The surface this nanobody covers is mostly helical, with a short loop at one edge. It offers hydrophobic side chains to pack against, along with glutamines, charged residues and exposed backbone for polar contacts. It belongs to the FlgN protein of Lactobacillales, and the sequence used may be just one domain.

Target: MTEREFERQLQRFFRLLVKEKEYLIKGQGEKLIELVEKKEGFVPVIESYEGNLTDKCRELIQQIQRQQQENLLLTEQALSYQKTLMDAVKDNIQPAANTYSKYTEKATVQTAIIDQKI

Starting nanobody: QVQLVESGGGLVQPGGSLRLSCAASGFSIRMSAMTWVRQAPGKGPEWIATISILGDLYYDDSTKGRFTISRDNAKNTLYLQMTSLKPEDTALYYCAKGFLFLGAHRVGYLDYRGPGTQVTVSS

Structure prediction before any mutation:
Amino acid sequence: MTEREFERQLQRFFRLLVKEKEYLIKGQGEKLIELVEKKEGFVPVIESYEGNLTDKCRELIQQIQRQQQENLLLTEQALSYQKTLMDAVKDNIQPAANTYSKYTEKATVQTAIIDQKI
Amino acid sequence: QVQLVESGGGLVQPGGSLRLSCAASGFSIRMSAMTWVRQAPGKGPEWIATISILGDLYYDDSTKGRFTISRDNAKNTLYLQMTSLKPEDTALYYCAKGFLFLGAHRVGYLDYRGPGTQVTVSS
Repeated sequence: MTEREFERQLQRFFRLLVKEKEYLIKGQGEKLIELVEKKEGFVPVIESYEGNLTDKCRELIQQIQRQQQENLLLTEQALSYQKTLMDAVKDNIQPAANTYSKYTEKATVQTAIIDQKI
Repeated sequence: QVQLVESGGGLVQPGGSLRLSCAASGFSIRMSAMTWVRQAPGKGPEWIATISILGDLYYDDSTKGRFTISRDNAKNTLYLQMTSLKPEDTALYYCAKGFLFLGAHRVGYLDYRGPGTQVTVSS
């Protein structure tokens, strides 16, 4: 793979991350699931590259890293919002839920959110 | 096939130091973001540090200043230098492979980690 070909692969991956951001903002969970396999397909492509990193490639990698960080934050926000909505539904169905029960449920959900980060 | 094998754990006194190693095979760590994770008994996994493809270093606040991630591309090996160890650092430590550090796929995490090395800090 040439330096120019690698640059094009990085640009394609960056465009995929921009699309992922759009789906996160719009709450399109099914489309996000479809992107997972496409994102994974870039891992062996990038890992197989043995050439030098041009200044252009380094700039693209930095843009990719920033976009990945933004998309992770958007993902965490979406998961936290869904958790808050589910807790609000539970409170309306179970109006007598006490503070102790809420703390126990929230502690369990925090552990699940941490597992998804990795 | 991707393989990661950790070593260098053990029993150490508080204030002590350890250097963990993660030998990688089946891929080049040069072109992968590499991560250290720990898990204490009864707790979920805790992210410690990541080294990017470009060599940028990212640390969790709780271990920043005490733990240093590094790699040797020629040996295809990732390292974690730990100093000023505390009893709360007691955990199973493992490395994980990922290009998508902040967006790491859940399947990739399970498929691309080592069995871990135990670190026990006892006083």

Every structure and outcome here reflects a computer model's view of the interface, not a laboratory measurement. Residues are numbered sequentially along each chain, without an antibody numbering scheme.

At the start, the binder's CDR1 loop places Arg30 in a hydrogen bond with the backbone of target Gly51, and Met31 against target Glu47 and Tyr49. In CDR2, Leu54 rests on target Ile61 and Gln62. In CDR3, Lys97 forms a salt bridge with target Glu47, Phe99 and Leu100 gather around target Phe13, and Leu102 meets target Gln68. Each variant is made by editing the template, the best binder so far, and is compared with it.

## Variant 1: F27M, S52G, F101P

Binder Phe27, Ser52 and Phe101 only graze target Glu47, Gln65 and Gln68, respectively. Replacing all three brings a large loss of predicted affinity, and the binder can no longer be placed reliably. Proline removes a backbone NH and may distort CDR3, but its effect cannot be separated from the others.

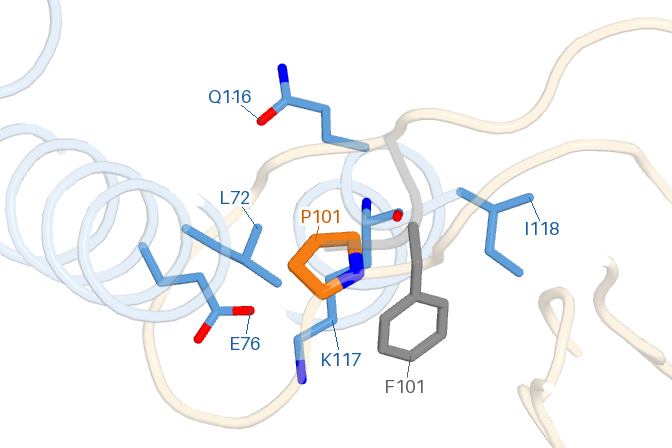
F101P laid onto the earlier pose near target Leu72, Glu76 and Ile118, with the old side chain gray, the new one orange and target residues blue. Dashes in these pictures mark polar contacts in a single prediction; a bond that most other predictions lack is treated as absent in the text.

## Variant 2: I53V, L102F, R106G

Binder Leu102 lies against target Gln68, while Ile53 and Arg106 have no stable partners. Predicted binding is judged better, and all three edits enter the template. In a shifted pose, Phe102 spans target Gln68, Gln69 and Leu72, and binder Arg30 adds contact with target Glu50. The broader ring may help, as may the other edits by reshaping their loops.

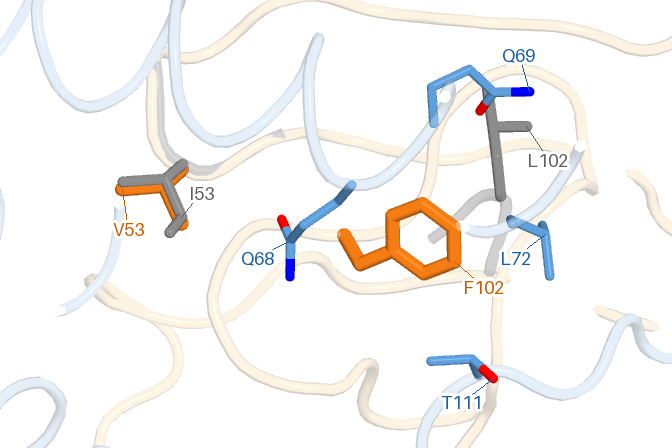
L102F and I53V, with the old binder laid onto the new pose, near target Gln68, Gln69 and Leu72.

## Variant 3: M31I, F101Y

Binder Met31 touches target Phe6 and Glu47. Binder Phe101 now nestles among target Leu10, Ile46, Ile61, Ile64 and Gln65, with a backbone hydrogen bond to the last. For this pair of edits, predicted binding is lower.

The pose moves: Ile31 adds target Leu53, while Tyr101 lies against target Phe13, Ile64, Gln65 and Gln68. A hydroxyl is costly to bury without a partner, which may explain why the ring leaves much of its hydrophobic pocket.

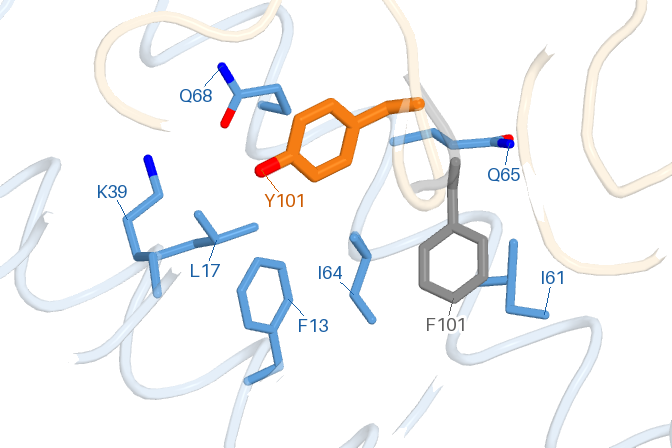
F101Y with target Phe13, Ile61, Ile64, Gln65 and Gln68.

## Variant 4: S32G, G108V

Binder Ser32 hydrogen-bonds to target Glu47, and binder Gly108 skims target Leu72, Thr111 and Ala112. The result is a large loss of predicted affinity, with no dependable pose. Losing the hydroxyl or restricting a flexible CDR3 backbone could each contribute.

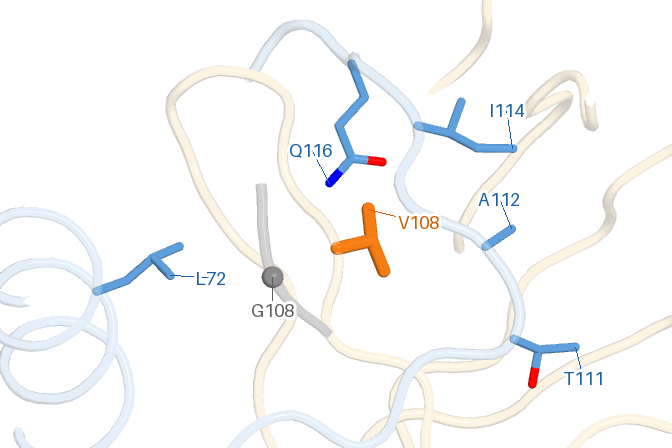
G108V with target Leu72, Thr111 and Ala112.

## Variant 5: S32Y, F102G, V107P

In the template, Ser32 bonds to target Glu47, Phe102 covers target Gln68, Gln69 and Leu72, and Val107 brushes the last two. Modelled binding is judged about equivalent, so the template stays.

Tyr32 keeps the hydrogen bond and also packs against target Glu47, while Gly102 and Pro107 make only glancing contact. The shifted binder loses its Lys97 salt bridge but gains a bond from its Leu100 backbone to target Gln68. Such exchanges may offset the missing ring.

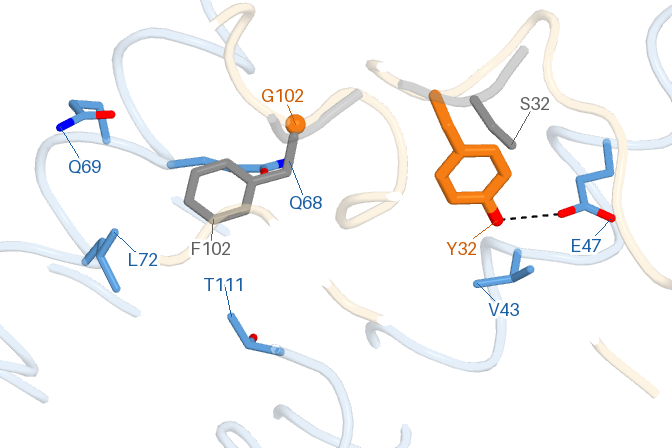
F102G and S32Y with target Glu47, Gln68, Gln69 and Leu72.

## Variant 6: F99Y, F102L

Binder Phe99 rests on target Lys39 and Val43, and binder Phe102 on target Gln68, Gln69 and Leu72. With both edited, predicted binding is steady, and neither edit is kept. Tyr99 retains target Val43 and hydrogen-bonds to target Glu40, while Leu102 reaches only target Gln68. New polar contact may balance reduced packing.

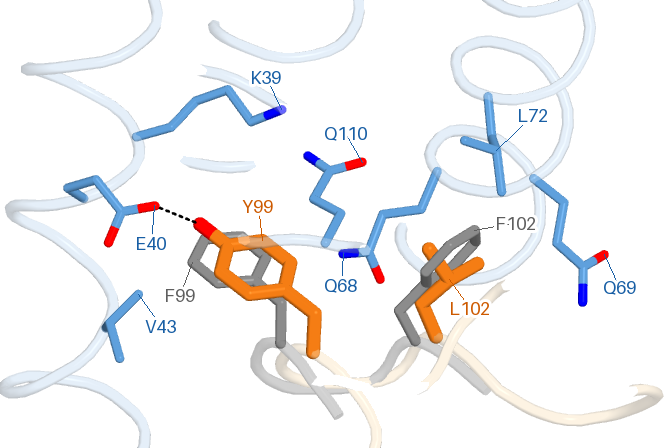
F99Y and F102L with target Lys39, Glu40, Val43 and Gln68.

## Variant 7: R30K, S32K, V107W

Binder Arg30 bonds to the backbone of target Tyr49 and Gly51 and lies along Glu50. Binder Ser32 bonds to target Glu47, and binder Val107 makes little contact. Predicted affinity suffers a large loss, and no trustworthy pose emerges. Lysine may be unable to reproduce arginine's spread of hydrogen bonds, though the added bulk at the other positions could also be responsible.

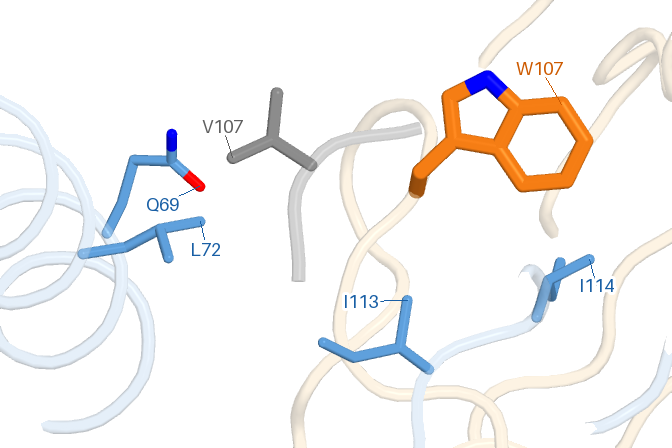
V107W with target Gln69, Leu72, Ile113 and Ile114.

## Variant 8: L54Y

Binder Leu54 fits against target Arg58, Ile61 and Gln62. Set against the template, this variant is predicted to bind far worse. The single edit accounts for the drop, although there is no reliable pose to inspect. Tyrosine's long, rigid ring probably overfills a space between helical turns that suits leucine.

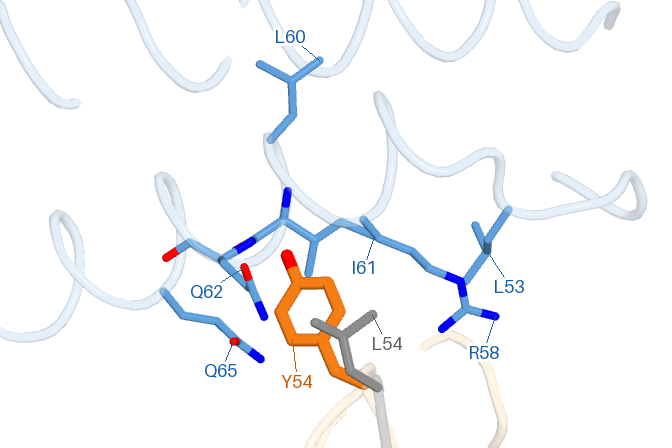
L54Y laid onto the earlier pose near target Arg58, Ile61 and Gln62.

## Variant 9: F99V, L100S

Binder Phe99 contacts target Lys39 and Val43, and binder Leu100 contacts target Phe13, Val43 and Ile46. For these edits, computed binding is lower. Neither new residue holds a lasting contact, the pose shifts, and binder Phe101 loses its packing against target Gln65. The smaller side chains probably leave this hydrophobic patch poorly covered.

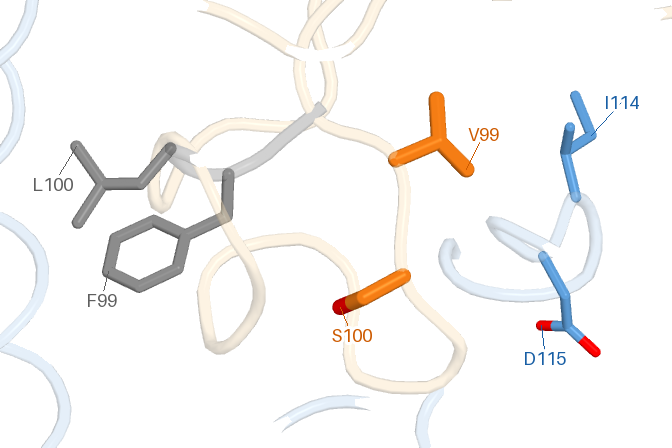
L100S and F99V, with the old binder laid onto the new pose, near target Ile114 and Asp115.

## Variant 10: G108F

Binder Gly108 sits at the fringe of target Leu72, Thr111 and Ala112. The edit gives parity in predicted affinity and is not carried forward. Phe108 packs against target Ile114 and forms a backbone-to-backbone hydrogen bond with target Ala112. The contacts do not explain why these additions bring no benefit.

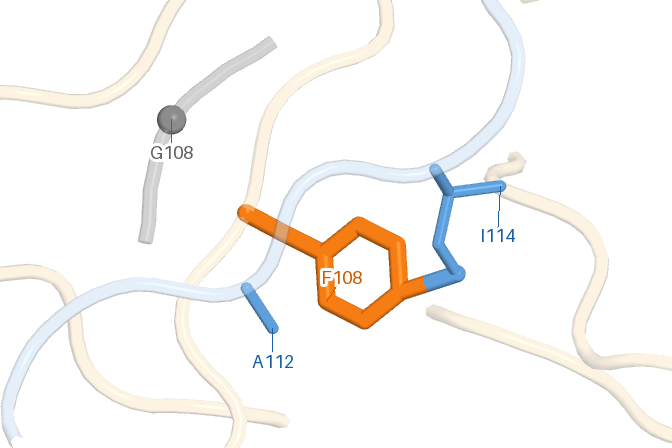
G108F, with the old binder laid onto the new pose, near target Ala112 and Ile114.

## Variant 11: F102L, G103V

Binder Phe102 covers target Gln68, Gln69 and Leu72, whereas binder Gly103 has no regular partner. Predicted binding is judged far better, and this variant becomes the template.

In a new pose, Val103 packs against target Gln65, and binder Tyr58 hydrogen-bonds to the same glutamine. Leu102 touches target Gln68 and Leu72, and the backbones of binder Phe99, Phe101 and Leu102 all bond to that Gln68. Because a glutamine amide both donates and accepts hydrogen bonds, it is well suited to holding a loop. This network plausibly outweighs the loss of binder Ser32's bond to target Glu47. F102L brings no gain alongside F99Y, which points toward Val103, but neither edit is tested alone.

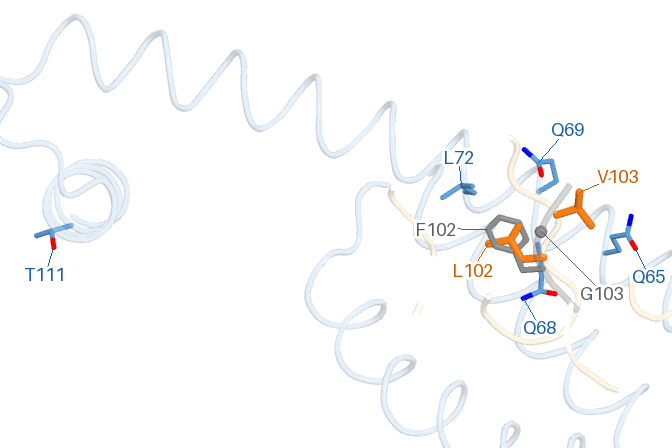
F102L and G103V with target Gln65, Gln68, Gln69 and Leu72.

## Variant 12: V103Y

Binder Val103 leans on target Gln65. With tyrosine there, predicted binding is much lower. Tyr103 gives up that packing and bonds through its backbone to target Gln69. Binder Tyr58 also loses target Gln65, and binder Phe99 loses target Phe13. The ring may be too large to sit here without disturbing the loop.

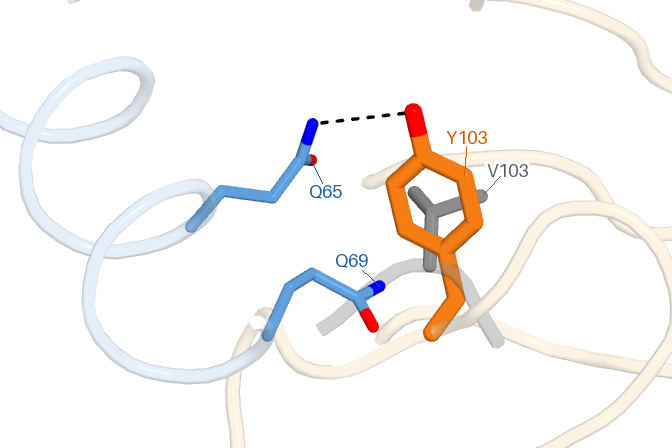
V103Y with target Gln65 and Gln69.

## Variant 13: G98S, V103T, A104S

In the template, Gly98 has no stable contact, Val103 meets target Gln65, and Ala104 grazes target Gln69 and Leu72. Predicted affinity is near parity, leaving the template unchanged.

Neither serine engages the target, but Thr103 bonds to target Gln69 through both backbone and side chain. Threonine resembles valine in shape, and these bonds may compensate for lost packing. Binder Tyr58 again loses its bond to target Gln65, so that loss alone is unlikely to explain the V103Y result.

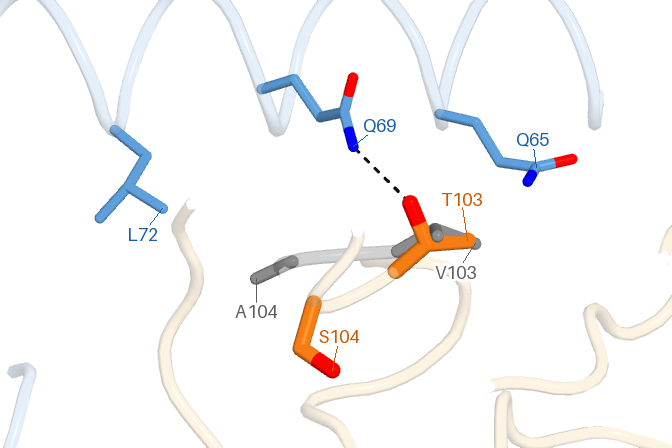
V103T and A104S with target Gln65, Gln69 and Leu72.

## Variant 14: R30S, L102V, Y109E

Binder Arg30 holds the target loop from Tyr49 to Gly51. Binder Leu102 touches target Gln68 and shares target Leu72 with binder Tyr109. Modelled binding is judged far worse.

The pose shifts, Ser30 lets go of the loop, and Val102 keeps target Gln68 but loses Leu72. Glu109 still meets target Leu72 but brings a negative charge close to target Glu76. Lost reach and charge repulsion may both contribute.

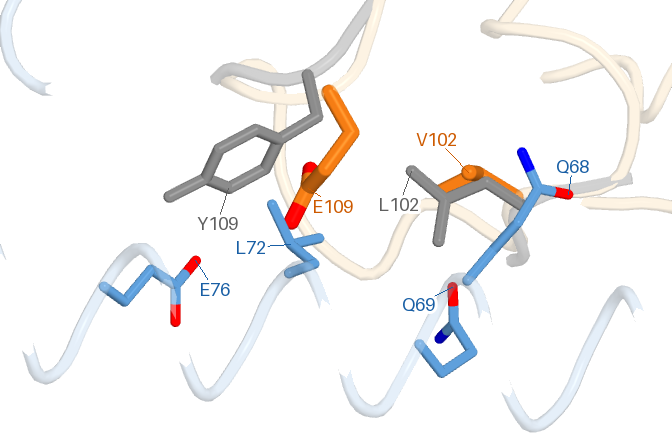
L102V and Y109E with target Gln68, Leu72 and Glu76.

## Variant 15: A104Q, Y109M

Binder Ala104 lightly touches target Gln69 and Leu72, and binder Tyr109 packs against the latter. For this pair, predicted binding holds steady, and the template is retained. Met109 disengages while Gln104 takes up contact with target Leu72, so one may stand in for the other.

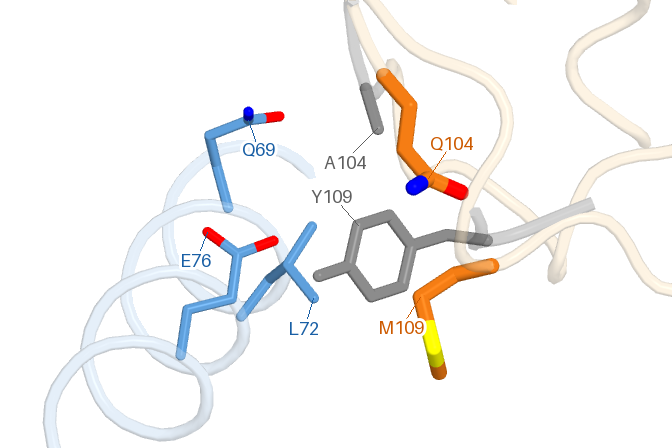
Y109M and A104Q with target Gln69, Leu72 and Glu76.

## Variant 16: L54Y, A104G

Binder Leu54 still rests on target Arg58, Ile61 and Gln62, while binder Ala104 skims target Gln69 and Leu72. The edits bring a large loss of predicted affinity, with no credible pose. Since L54Y does the same alone on the earlier template, it is the likelier cause.

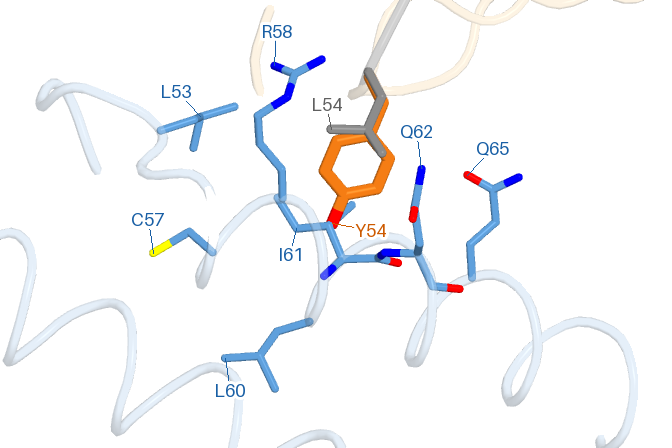
L54Y laid onto the earlier pose near target Leu53, Arg58, Ile61 and Gln62.

## Variant 17: Y109H

Binder Tyr109 lies against target Leu72. Compared with the template, the variant is predicted to bind better, and the edit is kept. His109 preserves that contact, and binder Leu102 extends its packing to target Gln69. The smaller ring may let the loop settle closer, though so small a change in contacts explains the gain only in part.

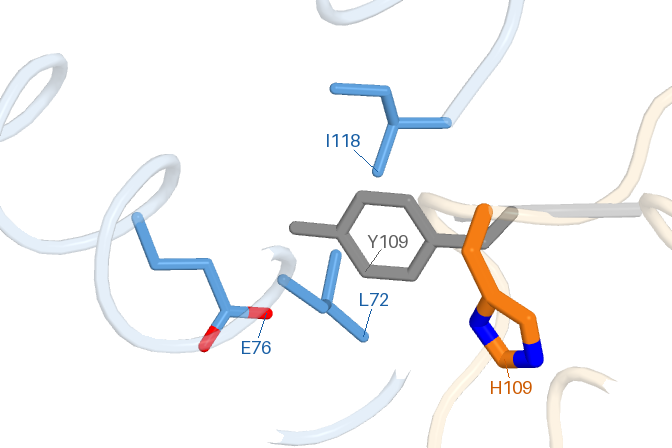
Y109H with target Leu72, Glu76 and Ile118.

## Variant 18: F101L

Binder Phe101 fills the pocket of target Leu10, Ile46, Ile61, Ile64 and Gln65, and its backbone bonds to target Gln68. For F101L, predicted binding is lower, and the template stands.

Leu101 keeps the isoleucines but no longer reaches target Leu10, and its backbone bond moves to target Gln65. Binder Phe99 loses its hold on target Phe13 and Gln68. Phenylalanine appears both to fill the pocket and to position the surrounding backbone.

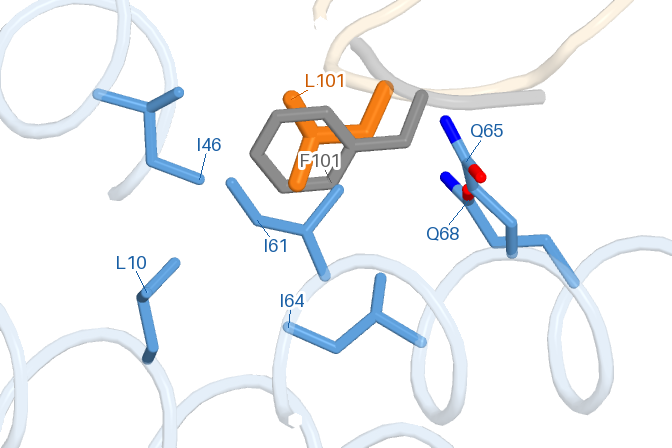
F101L with target Leu10, Ile46, Ile61, Ile64, Gln65 and Gln68.

## The resulting design

The best design overall carries I53V, G103V, R106G and Y109H, with position 102 back at leucine. It is predicted to bind far better than the start, and its interface is modelled with confidence.

Final nanobody: QVQLVESGGGLVQPGGSLRLSCAASGFSIRMSAMTWVRQAPGKGPEWIATISVLGDLYYDDSTKGRFTISRDNAKNTLYLQMTSLKPEDTALYYCAKGFLFLVAHGVGHLDYRGPGTQVTVSS

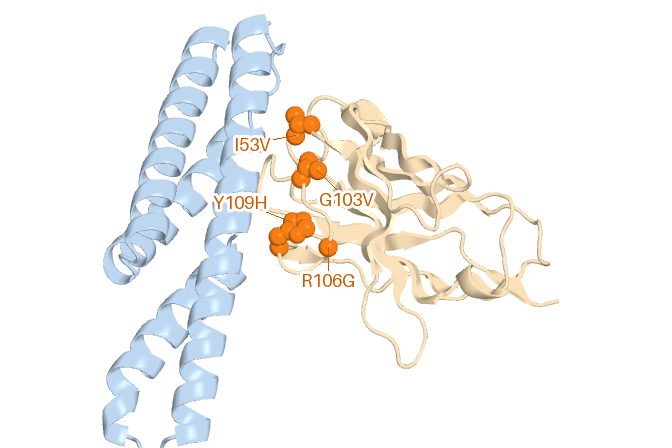
The whole final complex, with the target pale blue, the binder pale orange and side chains that differ from the start as orange spheres.

## What this target wants

The predictions favor a hydrophobic CDR3 core. Binder Phe99 and Leu100 cover the patch around target Phe13 and Val43, Phe101 enters the pocket lined by target Leu10 and the isoleucines, and the loop's backbone bonds to target Gln68. Beside this core, the preferred binder has leucine at 102, a compact branched residue such as valine or threonine at 103, and histidine at 109 against target Leu72. Outside CDR3, the predictions favor keeping binder Leu54 against the helix and Arg30 on the target's loop backbone, although Arg30 is only ever edited alongside other positions.

They disfavor tyrosine at binder positions 54 and 103 and leucine at 101. Combined edits also caution against proline or tyrosine at 101, shrinking 99 and 100 together, and placing a negative charge near target Glu76. Extra contacts at the rim, as at binder position 108, need not raise predicted affinity, which seems to depend more on side chains sized to keep CDR3 seated.